Client: The target is a DUF3892 domain-containing protein from Paraburkholderia: MEDRWADYLIYEARFDATQTRIIRLRLAIDNGIAVDESGEYLRQDVVSAIKSGSTFATVFQDPGTGDWTFGHQVFLAAVNGVEYVKIGESASEKDDLGDTPSF

The starting binder is a nanobody, numbered sequentially rather than by an antibody scheme: QVQLQESGGGLVQAGGSLRLTCALSERISSLKALGWFRQPPGKEREFVASLLVALNETHYTDSVKGRFTISRDNAENTLYLQMNSLKTEDTAVYYCAASRTPTFGSPELYDYWGQGTQVTVSS

How does it sit?

Consultant: All structures and binding effects here are computed estimates, untested by experiment. In CDR2, A54 rests on the target's helical A49, L55 on strand residues Y8, L27 and Y41, and E57 on Y41. In CDR3, T101 meets target R4 and N31, P102 meets D7, Y8 and I29, F104 meets I29 and S38, and L109 meets N31 and I33. CDR1's K32 lies against target D7.

Client: How would you categorise S106→R in CDR3?

Consultant: Strongly affinity-enhancing, by prediction. Serine has no steady target contact, whereas arginine forms a salt bridge with target D36. Its length and positive charge probably bring that carboxylate within reach. This design becomes the parent.

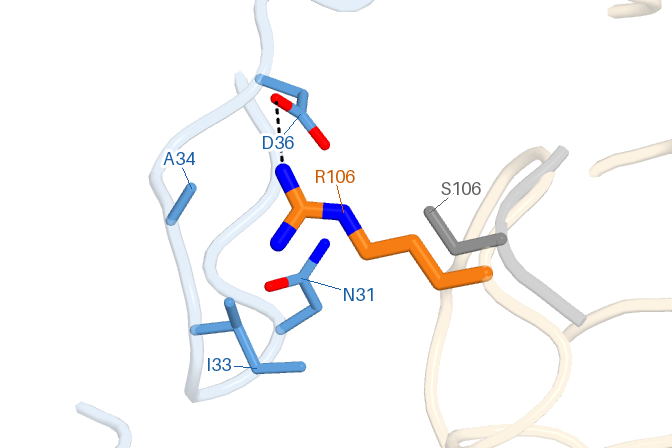
S106→R near target N31, I33, A34 and D36, with the old side chain gray, the new one orange and target residues blue. In every panel, a dashed line is a polar contact in that particular model; a bond that most other predictions lack is treated as absent in the text.

Client: Is the E57→S design a stronger binder than the parent?

Consultant: Yes, it is predicted to be stronger. In the parent, glutamate hydrogen-bonds to target Y41. Serine keeps that bond and also packs against the tyrosine. Shedding a negative charge near an acidic target may help too. The mutation carries forward.

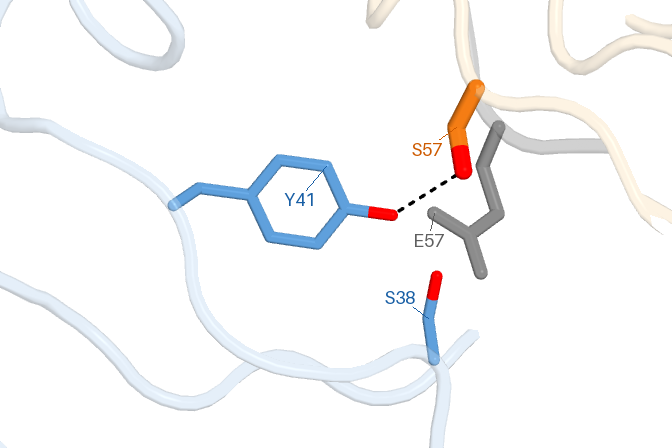
E57→S with target S38 and Y41.

Client: How would L55→Y change engagement with the target?

Consultant: It weakens predicted engagement greatly. Leucine nestles against target Y8, L27 and Y41, but tyrosine leaves the binder without a reliable placement. The rigid ring is plausibly too bulky for that space.

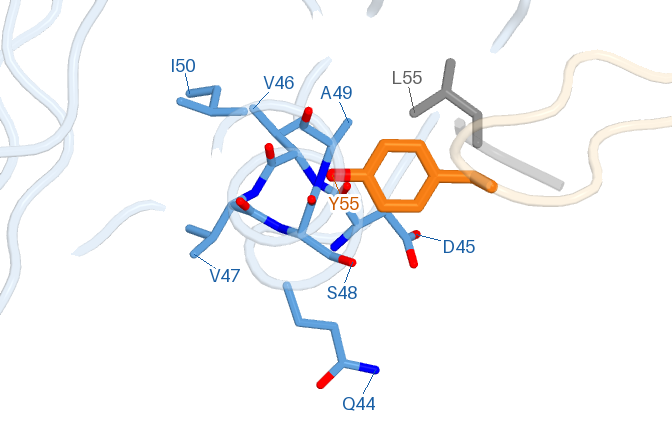
L55→Y laid onto the parent's pose, with target Q44 through I50.

Client: What does L55→E do to affinity?

Consultant: It lowers predicted affinity sharply, and again the pose is uncertain. Glutamate is near leucine in size, but would put a charge into a largely hydrophobic patch, which likely explains the loss. Leucine stays.

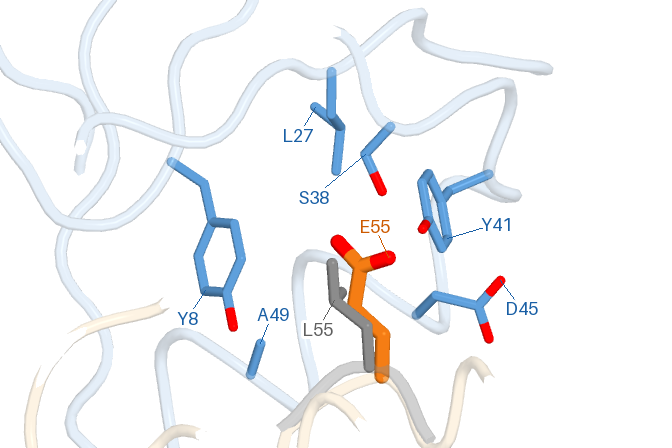
L55→E laid onto the parent's pose, with target Y8, L27, S38, Y41, D45 and A49.

Client: Can you tell me whether L109→F in CDR3 improves affinity?

Consultant: No, predicted affinity drops. Phenylalanine lies against target N31 and I33 just as leucine does, so the contacts don't explain the drop. The parent stands.

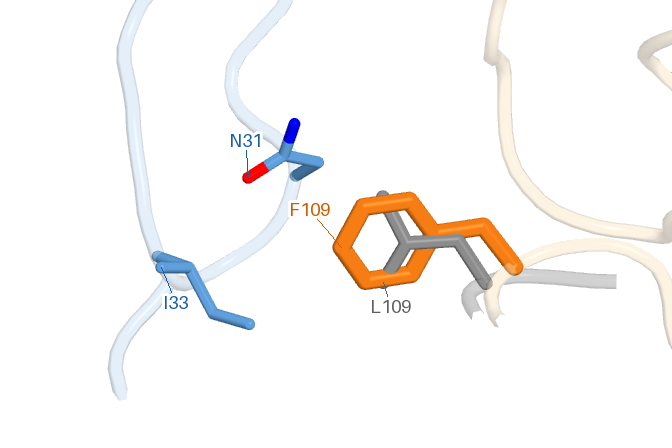
L109→F with target N31 and I33.

Client: Does L52→R in CDR2 help or hurt?

Consultant: It hurts badly in the prediction. Leucine packs against target I29, while the arginine design finds no dependable pose. A long, charged side chain seems ill-suited to this nonpolar contact, even on an acidic target.

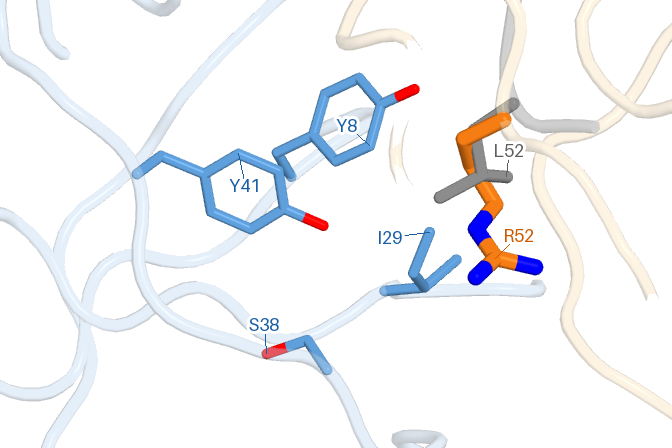
L52→R with target Y8, I29, S38 and Y41.

Client: Which category does L109→G fall into?

Consultant: Affinity-reducing, as modelled. Leucine covers target N31 and I33, but glycine only grazes I33. Removing the side chain presumably costs useful packing, so leucine remains.

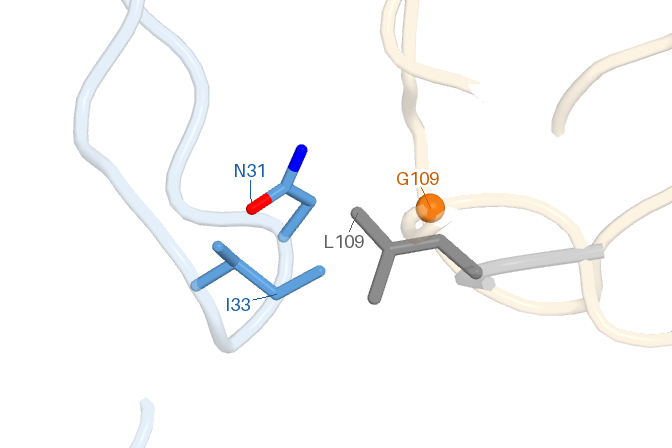
L109→G with target N31 and I33.

Client: Does the A54→V design bind more strongly than the parent?

Consultant: No, it is expected to be much weaker. Alanine sits against A49 on the target's helix, and with valine the pose becomes doubtful. Valine branches right beside the backbone, which may crowd the helix or strain CDR2.

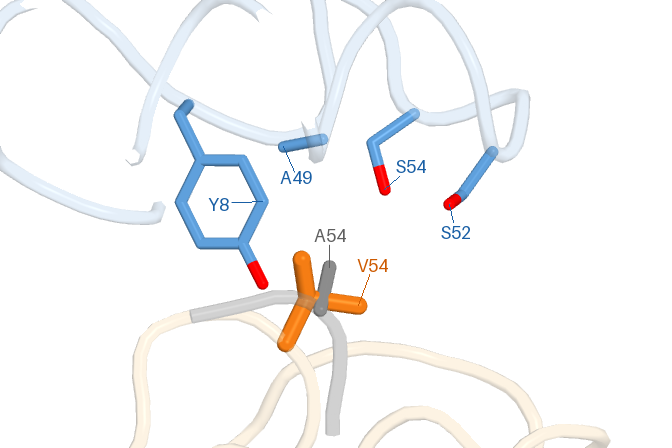
A54→V with target Y8, A49, S52 and S54.

Client: How does P102→N in CDR3 affect engagement?

Consultant: It weakens modelled engagement. Proline packs on target D7, Y8 and I29. Asparagine keeps I29 and hydrogen-bonds to the backbone of D7, but gives up Y8. Elsewhere, binder L55 loses target L27, and binder T101 loses target R4. Proline's ring probably supplies both packing and loop shape, so it stays.

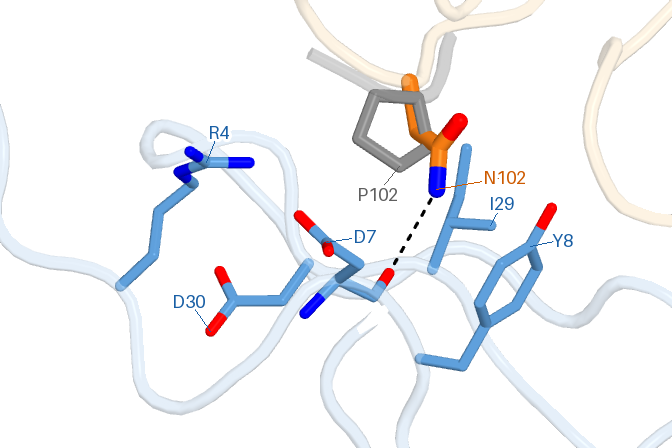
P102→N with target R4, D7, Y8, I29 and D30.

Client: What happens to affinity with A54→S?

Consultant: Nothing meaningful; predicted affinity holds steady. Serine keeps alanine's contact with target A49 and adds a hydrogen bond to the target's own S54. That bond may only repay the cost of taking the hydroxyl out of water. The parent keeps alanine.

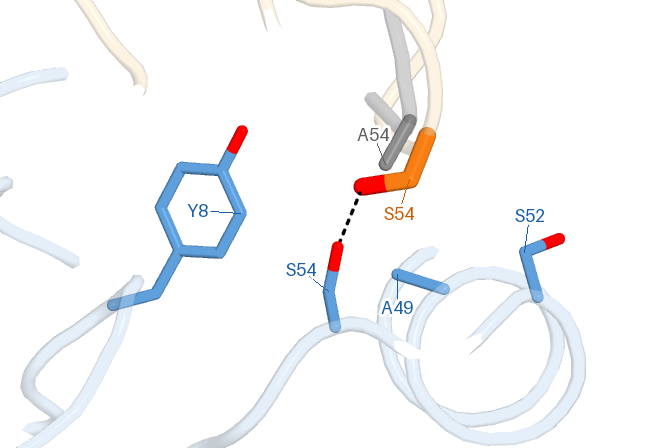
A54→S with target Y8, A49, S52 and S54.

Client: Does T101→S improve affinity?

Consultant: No, computed affinity falls. Threonine packs against target R4 and N31, while serine merely brushes R4. The missing methyl group seems to leave too little side chain to reach these loop residues.

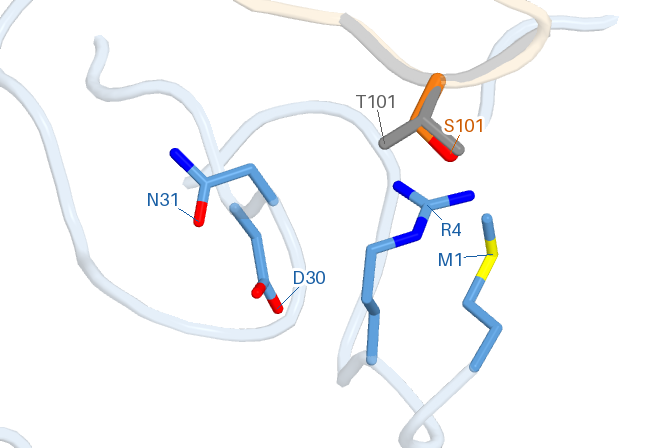
T101→S with target M1, R4, D30 and N31.

Client: Does T103→A in CDR3 help or hurt?

Consultant: Neither, according to the prediction. Both residues make only glancing contact with target I29, so there is apparently little to lose. The parent is unchanged.

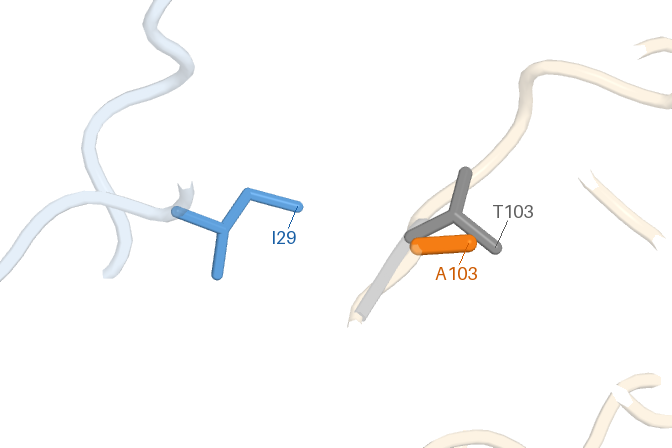
T103→A with target I29.

Client: How would you categorise A54→N + T101→R?

Consultant: Affinity-enhancing, by prediction. Asparagine retains alanine's contact with target A49, extends to S52 and hydrogen-bonds to target S54. Arginine keeps threonine's packing on target R4 and trades packing on N31 for a hydrogen bond to its backbone. Binder L55 also picks up target A49. Both new side chains offer longer polar reach, but neither can be credited separately. The pair joins the parent.

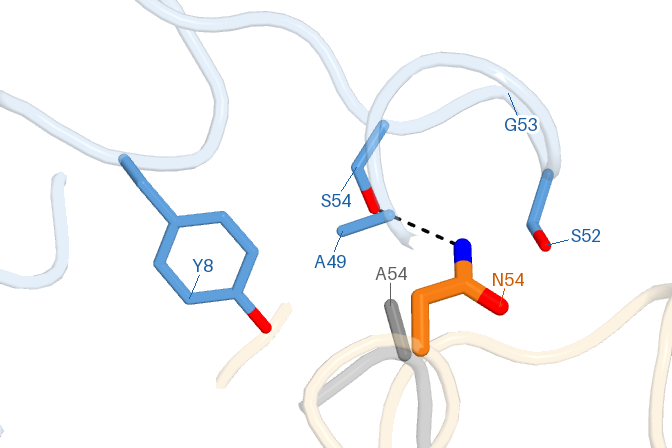
A54→N with target Y8, A49, S52, G53 and S54.

Client: Is the F104→R design a stronger binder than this parent?

Consultant: Yes, it is modelled as stronger. Here phenylalanine packs only on target I29. Arginine preserves that contact and adds hydrogen bonds to the backbone and side chain of S38, and to Y41. Its nonpolar stem and polar tip appear to suit a spot where a hydrophobic residue borders hydroxyl groups. This becomes the parent.

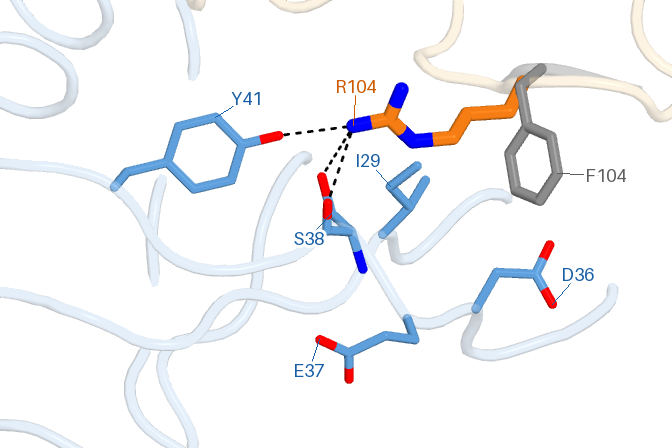
F104→R with target I29, D36, E37, S38 and Y41.

Client: How would L52→I change engagement?

Consultant: It weakens predicted engagement substantially. Leucine's packing on target I29 gives way to faint contacts with Y8, I29 and Y41. Binder T103 and R104 gain hydrogen bonds to target E37, but binder S57 loses its bond to Y41, P102 loses D7, and R104 loses I29. Isoleucine is just as hydrophobic, so its earlier branch point probably shifts the fit. Leucine stays.

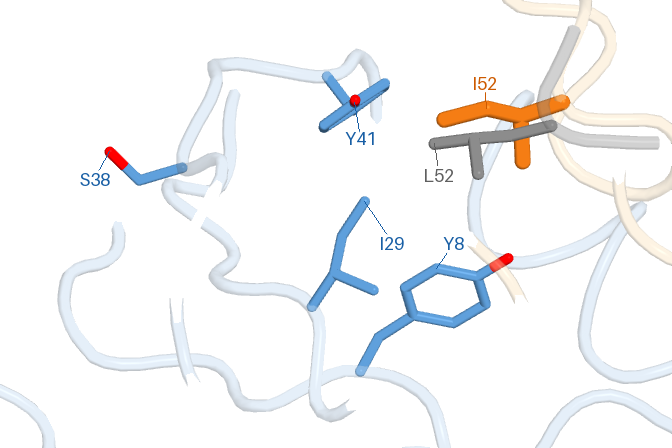
L52→I with target Y8, I29, S38 and Y41.

Client: What does N54→A + L55→P do to affinity?

Consultant: It lowers predicted affinity. Alanine keeps target A49 and bonds to target S54 through its own backbone, but loses asparagine's contact with S52. Proline keeps target Y8, Y41 and A49, and swaps L27 for D45. Binder R104 also loses its hydrogen bond to Y41. Shorter side chains may fill the site less well, though the blame can't be divided. Neither mutation is kept.

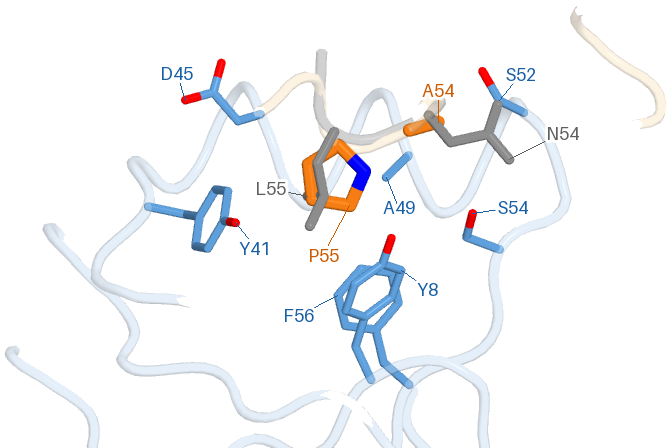
N54→A + L55→P with target Y8, Y41, D45, A49, S52, S54 and F56.

Client: Which design is best overall?

Consultant: The one carrying A54→N + E57→S + T101→R + F104→R + S106→R. It is predicted to bind far better than the start, with a confidently modelled interface. Its sequence is: QVQLQESGGGLVQAGGSLRLTCALSERISSLKALGWFRQPPGKEREFVASLLVNLNSTHYTDSVKGRFTISRDNAENTLYLQMNSLKTEDTAVYYCAASRRPTRGRPELYDYWGQGTQVTVSS

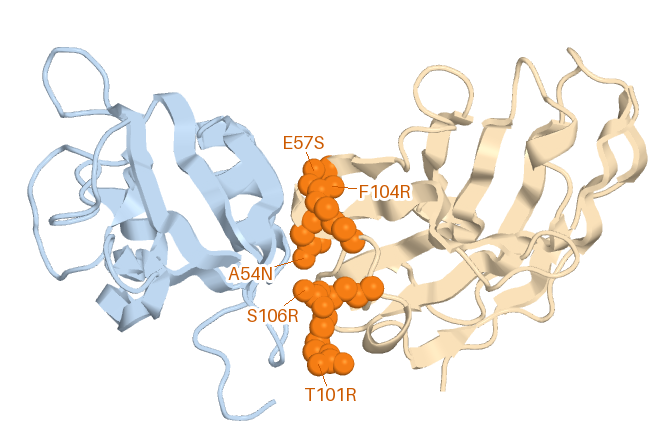
The whole final complex, with the target pale blue, the binder pale orange and side chains that differ from the start as orange spheres.

Client: What does this target want from a binder?

Consultant: The predictions favor a closely fitted nonpolar centre: binder L52 on target I29, L55 on Y8, L27, Y41 and A49, and P102 on D7, Y8 and I29. Binder L109 covers target N31 and I33 nearby.

Around that centre they favor polar side chains of suitable reach. Binder R106 pairs with target D36, R104 bonds to S38 and Y41, and the small S57 bonds to Y41. Binder N54 against target A49, S52 and S54, and R101 at the backbone of N31, are supported only as a pair. Binder K32 also forms a salt bridge with target D7 in the final model, though no mutation probes it. Position 103 tolerates alanine.

They disfavor arginine or isoleucine at binder position 52, valine at 54, tyrosine or glutamate at 55, serine at 101, asparagine at 102, and phenylalanine or glycine at 109. New polar contacts look most useful where the existing packing survives.